Shaping an antibody Fv against pyrroline-5-carboxylate reductase

A tryptophan on a beta strand offers its broad ring at this site on pyrroline-5-carboxylate reductase from Enterobacterales, shown here as what may be a single domain. All structures and binding effects described here are predicted by computation, and none has been measured.

Target: MKRIGILGVDAVTEELIRGLFQAVPDALVFLWPGNSERAQKLAREFPCWTMDNQQSVIDEADIIIISVANDALN

Starting Fv: VH: QVQLVQSGAEVKKPGASVKVSCKGSGYTLDLNFMHWVRQAPGQRLEWIGEITHNINVIKYNQKFKGRVTLTVDISASTAYMELSSLRSEDTAVYYCARIPINGDFADNHIWGQGTLVTVSS VL: DVVMTQSPLSLPVTPGEPASISCRSSQSVRVSKTLDLLNWYLQKPGQSPQLLIYGASNRFSGVPDRFSGSGSGTDFTLKISRVEAEDVGVYYCMQILKSPYTFGQGTKVEIK

Predicted starting complex, target first:
Amino acid sequence: MKRIGILGVDAVTEELIRGLFQAVPDALVFLWPGNSERAQKLAREFPCWTMDNQQSVIDEADIIIISVANDALN
Amino acid sequence: QVQLVQSGAEVKKPGASVKVSCKGSGYTLDLNFMHWVRQAPGQRLEWIGEITHNINVIKYNQKFKGRVTLTVDISASTAYMELSSLRSEDTAVYYCARIPINGDFADNHIWGQGTLVTVSS
Amino acid sequence: DVVMTQSPLSLPVTPGEPASISCRSSQSVRVSKTLDLLNWYLQKPGQSPQLLIYGASNRFSGVPDRFSGSGSGTDFTLKISRVEAEDVGVYYCMQILKSPYTFGQGTKVEIK
Repeated sequence: MKRIGILGVDAVTEELIRGLFQAVPDALVFLWPGNSERAQKLAREFPCWTMDNQQSVIDEADIIIISVANDALN
Repeated sequence: QVQLVQSGAEVKKPGASVKVSCKGSGYTLDLNFMHWVRQAPGQRLEWIGEITHNINVIKYNQKFKGRVTLTVDISASTAYMELSSLRSEDTAVYYCARIPINGDFADNHIWGQGTLVTVSS
Repeated sequence: DVVMTQSPLSLPVTPGEPASISCRSSQSVRVSKTLDLLNWYLQKPGQSPQLLIYGASNRFSGVPDRFSGSGSGTDFTLKISRVEAEDVGVYYCMQILKSPYTFGQGTKVEIK
């Protein structure tokens, strides 16, 4: 279990990602949306890649985590 | 400009310890993570370890585990590598470096100038 | 440990001619269909290593167009289309997928 997909990048998923790398330092993370300041900061600091669309995250990841808060705003 | 500036050359006896400092400078440098790499004369580069300070994770090359300690003093913008029980095979240039796994950010690819540590009896 | 093997180890070149350096890893360093965690560095005489290529094929900012990287999985190549005098030094590949991160032996490029 090494490749994690994150759909929705907010304060909650940021803390989850930081905790993930503390517990599983060899994890790799694929993020969407990638254009926020938060997503870019995570990609700068950790083995995280910002993706252009949701399907790219799904295609790369073994496990997908979805933030409900971002979906509710749309 | 963002730079990593290391402490000066050191000469040590076998059995001693050495502590190399790596000071970050520039307006954007955050020492959240730092790698240490060494190069013995005429040999390949060898990764020593990585400290990711903001999540308290340290990875060591098992070759050095037990003899190497990596630390960061955020208030001084300085990373440290301490190597104990020195022997002649530890004679090398020691580098601090930022080697992000996601390479898309240009200001995250920075190496210090290197610190020569000579271990001689 | 992932063993990185470079070929050739010594590469004398004539200025203006192409150069090609091979790097093979003992295990795949592939993360995705488009991403391999392999970097290329140049260490010029008396200097710290400098990044040329990251992710197997992405040219680092400020690196001249004559440098290109290719390959995937376990087999990687660095090419210099026209070698210049300033390109002399030792070239290293580095895998950054699996701890401990490891370098190849180096390829010394020199003017003949």

Numbering is sequential along each chain. Binder residues are marked heavy or light, and unmarked residues belong to the target. Each variant is made from the parent, the best design so far, and its substitutions are kept only where stated.

How does light L35N, in CDR-L1, compare with the starting design? It probably matches it. Leucine rests against W49, whereas asparagine hardly reaches the ring, suggesting that this contact is dispensable. Elsewhere, heavy N102 gains a hydrogen bond to the A43 backbone and heavy D107 loses its salt bridge with R44.

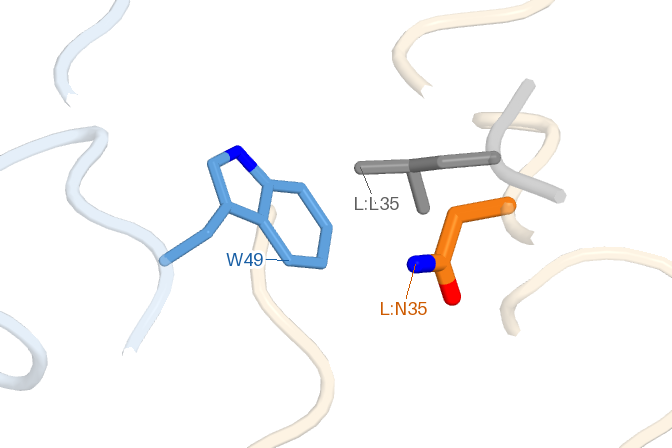
Light L35N beside W49, with the old side chain gray, the new one orange and the target blue. The close-ups each come from a single predicted structure, whose polar contacts are dashed; the text follows the consensus of the predictions, so the two can differ.

Does heavy I101P, in CDR-H3, loosen the hold on the target? No, the predicted hold becomes firmer. Isoleucine touches P47 and W49, while proline keeps only P47, and light L97 now meets L28. Proline restricts the backbone and may steady the loop in a useful shape. This variant becomes the parent.

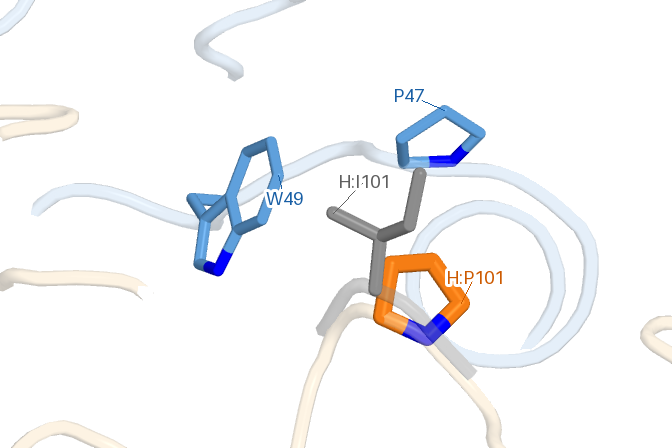
Heavy I101P with target P47 and W49.

Say we put light S32T into CDR-L1: gain, loss or no real change? A predicted loss. Both side chains lie against E60, but the binder shifts, with heavy F33 and heavy I55 leaving F46 for R44. Threonine's extra methyl group may be awkward to fit here.

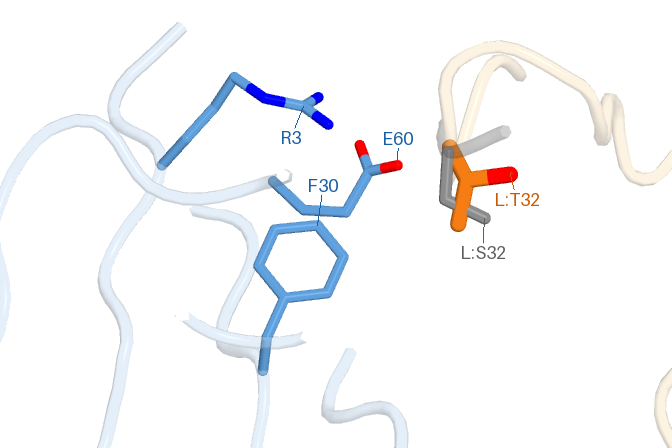
Light S32T with target R3, F30 and E60.

How does heavy I55V/K59V/F105L fare against the parent? It probably underperforms. In CDR-H2, heavy V55 keeps F46 and adds a backbone hydrogen bond to Q22, but heavy V59 cannot replace lysine's salt bridge to D26. In CDR-H3, heavy L105 retains R44 while losing Q40 and A43, and the bridge from heavy D107 to R44 disappears. Lost charge pairs and reduced packing could both contribute.

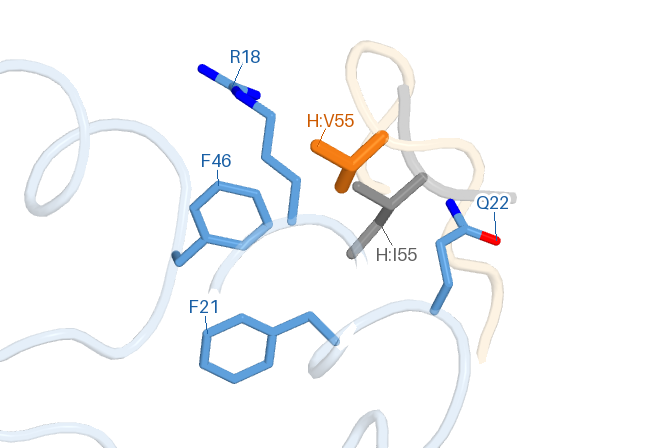
Heavy I55V with target R18, F21, Q22 and F46.

Does heavy F33N/T52Y plus light L35N weaken the hold? No, the modelled hold becomes far firmer. Heavy position 33, in CDR-H1, gives up E45 and F46, while the tyrosine at heavy 52, in CDR-H2, covers F46 and P47, where threonine made no lasting contact. Light N35 again only grazes W49. Since that substitution was neutral earlier, the heavy pair is the likelier cause, though neither member is tested alone. All three pass into the new parent.

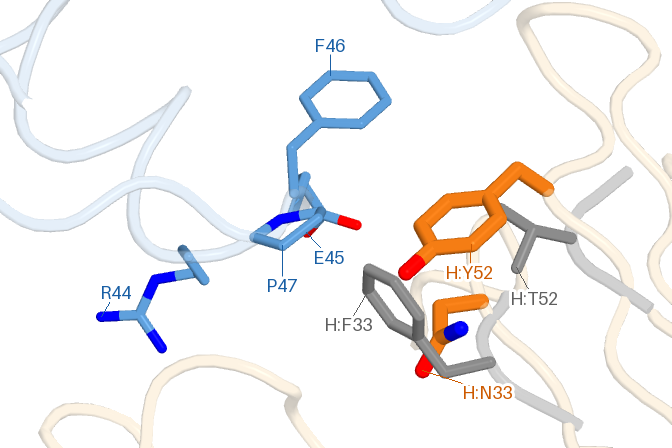
Heavy F33N/T52Y with target R44, E45, F46 and P47.

Suppose we introduce heavy N33K: does binding rise, fall or stay level? It is predicted to fall steeply. Asparagine has no stable partner, and lysine only brushes E45, while heavy N102 loses its packing against W49. A long, charged side chain without a salt bridge may disturb the neighbouring loops.

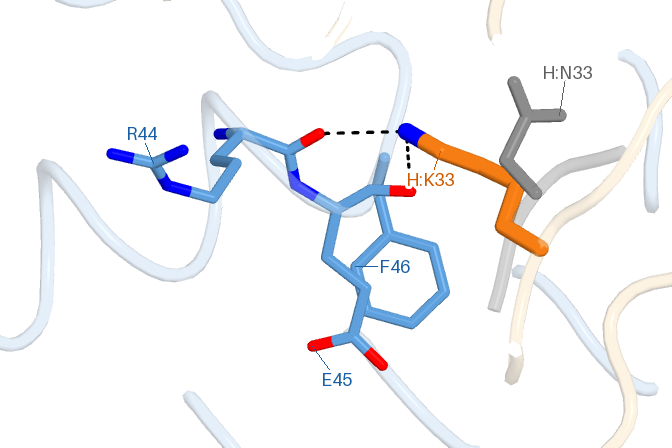
Heavy N33K with target R44, E45 and F46.

Where does heavy P101V/N102M plus light N35F stand relative to the parent? Probably far below it. In the parent, heavy P101 meets P47, heavy N102 touches W49 and hydrogen-bonds to the C48 backbone, and light N35 skims W49. Methionine's side chain cannot donate that bond, but the variant has no reliable modelled placement, so the cause remains open.

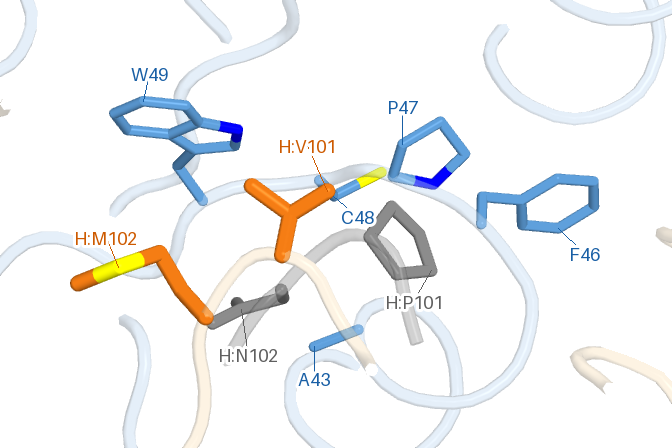
Heavy P101V/N102M with target P47, C48 and W49.

Does light L37Y, in CDR-L1, reduce the hold? Yes, the predicted hold is greatly reduced. Tyrosine contacts W49 as leucine does, but the binder moves. Heavy I55 loses its hydrogen bond to Q22, heavy V57 its packing there, and heavy K59 its bond to the P25 backbone. The larger ring may lever CDR-H2 out of position from across the interface.

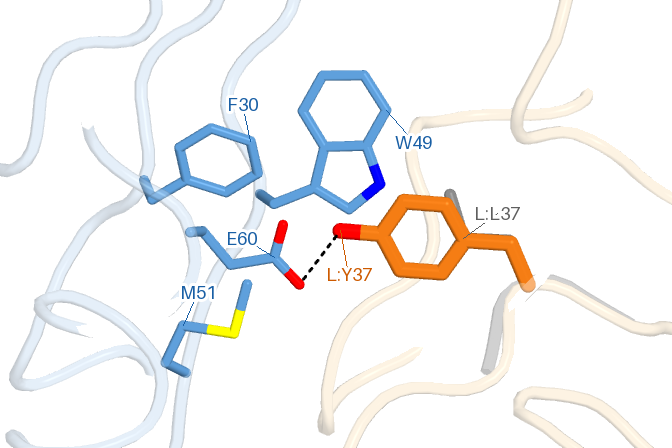
Light L37Y with target F30, W49, M51 and E60, the old binder laid onto the new pose.

Say we combine heavy Y52R/K59P with light V31N: gain, loss or neither? A large computed loss. Heavy R52 trades packing on F46 and P47 for a hydrogen bond to the P25 backbone, and heavy P59 forfeits lysine's bonds to P25 and D26. In CDR-L1, light N31 keeps R3 and W49 but leaves L28 and F30. The new polar contact seems poor compensation for uncovering two hydrophobic patches.

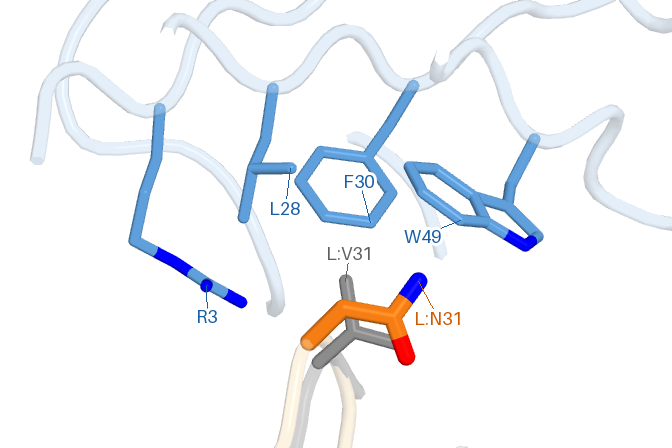
Light V31N with target R3, L28, F30 and W49.

How does light S32G compare with the parent? It probably does much worse. Glycine replaces serine's packing against E60 with a backbone hydrogen bond. However, light K33 loses its own backbone bond to E60, and light V31 lets go of R3 and L28. Glycine's flexibility may unsettle the loop that aligns these neighbours.

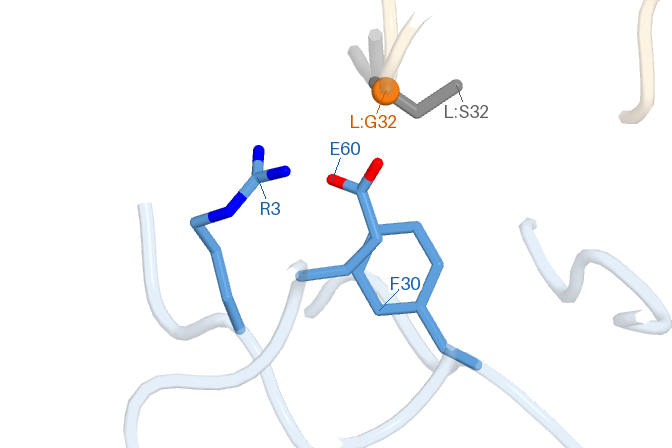
Light S32G with target R3, F30 and E60.

Does heavy I55D/D107Y plus light V31E loosen the grip? Yes, the expected grip is far weaker. In the parent, heavy I55 nestles among R18, F21, Q22 and F46, light V31 lies against L28, F30 and W49, and heavy D107 has no regular partner. No dependable arrangement emerges for the variant, though burying carboxylates against two largely nonpolar patches would plausibly be costly.

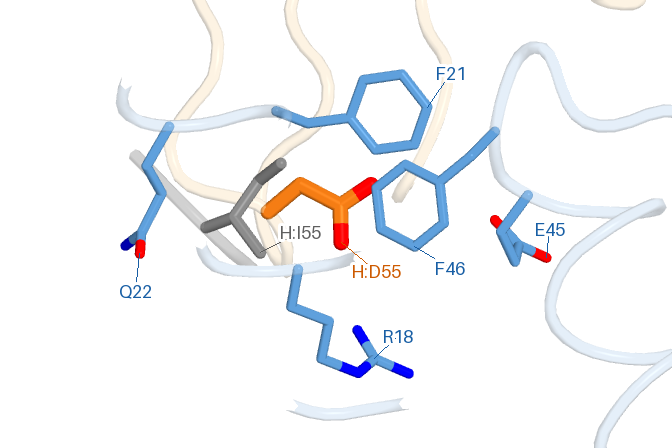
Heavy I55D with target R18, F21, Q22, E45 and F46, the variant laid onto the earlier design's pose.

Suppose we make heavy D30R with light V31Q/L97Y: better, worse or unchanged? Far worse, by prediction. Heavy D30, in CDR-H1, has no persistent contact to lose, whereas light V31 and light L97, the latter in CDR-L3, both touch L28. Larger, more polar replacements may fit poorly there, but the modelled complex is too uncertain to tell.

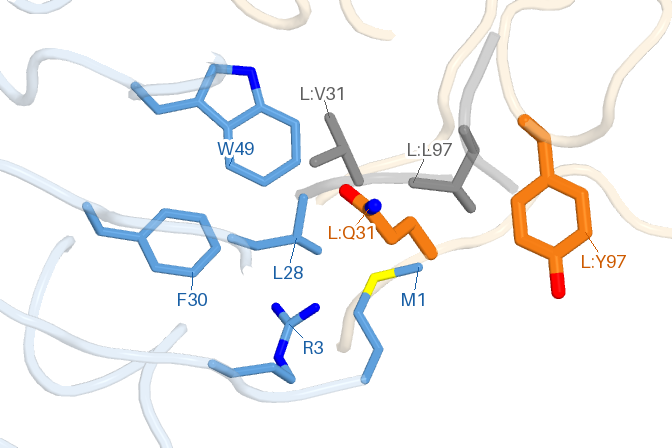
Light V31Q/L97Y with target M1, R3, L28, F30 and W49.

How does heavy N108D, in CDR-H3, fare against the parent? It probably outperforms it. Asparagine scarcely reaches R44, while aspartate forms a salt bridge with it. The two are nearly the same size, so the benefit likely comes from the complementary charge. This variant becomes the parent.

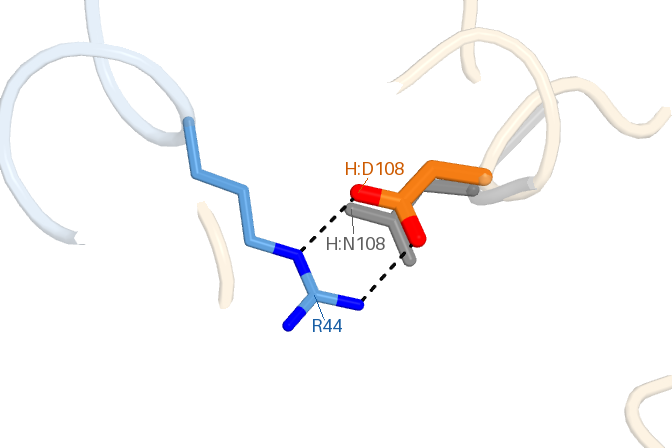
Heavy N108D with target R44.

Does heavy V57I/P101E/F105W reduce the hold? Yes, the computed hold drops sharply. In CDR-H2, heavy I57 keeps P25 and exchanges Q22 for F21. Heavy E101 largely withdraws from P47 and W49, both covered by proline in this parent, and heavy W105 loses Q40. Glutamate seems ill suited to those nonpolar rings, although this variant cannot separate the three effects.

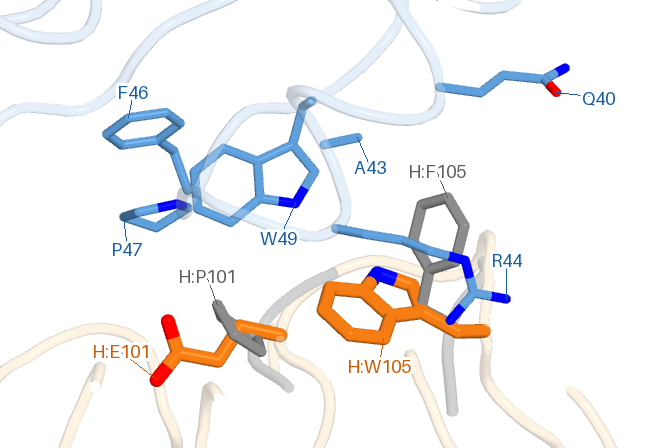
Heavy P101E/F105W with target Q40, A43, R44, P47 and W49.

Say we make heavy F105W alone: gain, loss or no real change? No real change is predicted. Tryptophan lies along Q40, A43 and R44 just as phenylalanine does, so this helix face appears to accept either ring. That points to the other two substitutions, or to the combination, for the preceding loss.

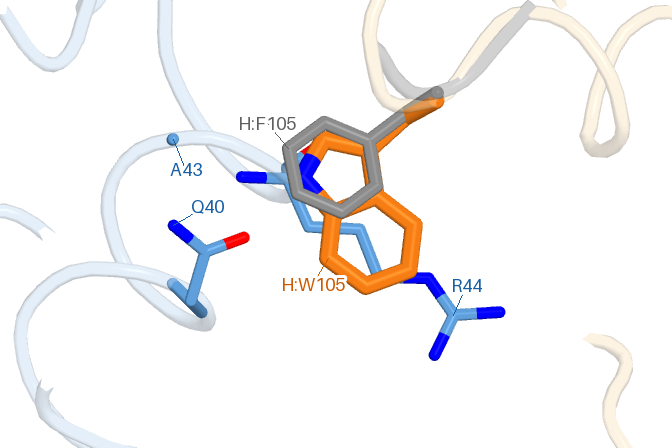
Heavy F105W with target Q40, A43 and R44.

Where does heavy Y27R, in CDR-H1, stand relative to the parent? Probably level with it. Tyrosine only skims R44 and arginine finds no lasting partner, so the position seems too peripheral for this change to matter.

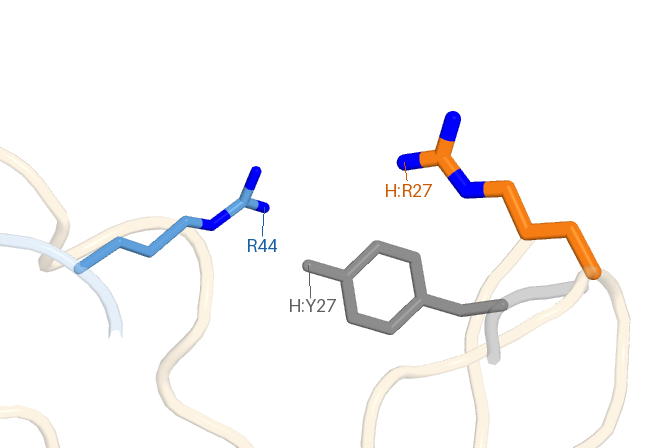
Heavy Y27R with target R44.

Does heavy N32D/V57N/D108Q weaken the grip? Yes, the predicted grip is much weaker. In CDR-H1, heavy D32 puts a negative charge near E45, which asparagine merely brushed. Heavy N57 swaps packing on Q22 and P25 for hydrogen bonds to the F21 and Q22 backbone. Heavy Q108 still touches and hydrogen-bonds to R44, but the salt bridge is gone. Repulsion, lost packing and lost charge pairing may all contribute.

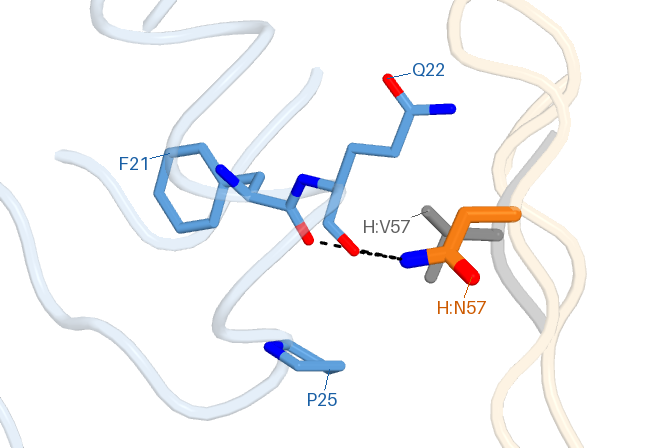
Heavy V57N with target F21, Q22 and P25.

Suppose we pair heavy I55Q/K59N with light S32H: gain, loss or neither? A large predicted loss. Heavy Q55 abandons the whole patch that isoleucine covered, and heavy N59 loses the bonds to P25 and D26. Light H32 reaches F30 and W49 as well as E60, but these added contacts either fail to compensate or bring crowding of their own.

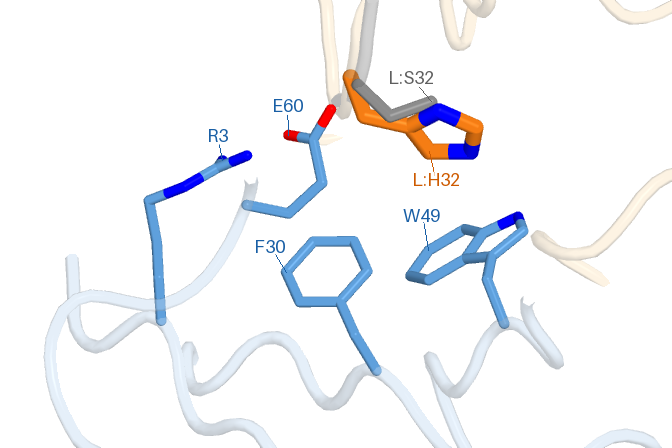
Light S32H with target R3, F30, W49 and E60.

Which design comes out best overall? It carries heavy F33N/T52Y/I101P/N108D and light L35N, and its predicted binding is far better than that of the start.

Final Fv: VH: QVQLVQSGAEVKKPGASVKVSCKGSGYTLDLNNMHWVRQAPGQRLEWIGEIYHNINVIKYNQKFKGRVTLTVDISASTAYMELSSLRSEDTAVYYCARIPPNGDFADDHIWGQGTLVTVSS VL: DVVMTQSPLSLPVTPGEPASISCRSSQSVRVSKTNDLLNWYLQKPGQSPQLLIYGASNRFSGVPDRFSGSGSGTDFTLKISRVEAEDVGVYYCMQILKSPYTFGQGTKVEIK

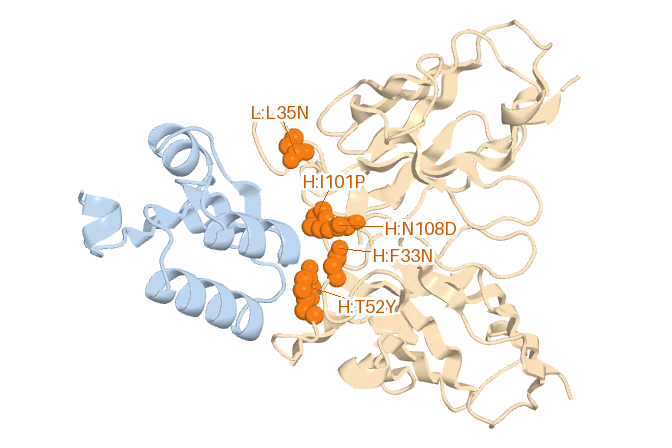
The whole final complex, with the target pale blue, the binder pale orange and side chains that differ from the start as orange spheres.

What does this target want from a binder? Around P47 and W49, the predictions favor compact nonpolar side chains at heavy P101 and light L37, with heavy N102 bonding to the C48 backbone. They favor aromatic rings at heavy Y52, over F46 and P47, and at heavy 105, where phenylalanine and tryptophan serve equally. Aliphatic heavy I55, heavy V57 and light V31 cover the flanking patches, while salt bridges join heavy D108 to R44, heavy K59 to D26 and light K33 to D59.

Single substitutions argue against lysine at heavy 33, tyrosine at light 37, and threonine or glycine in place of light S32. Less directly, since the substitutions come in groups, the predictions also disfavor polar or charged replacements on the hydrophobic patches, an acid beside E45, and removal of the lysine that reaches D26.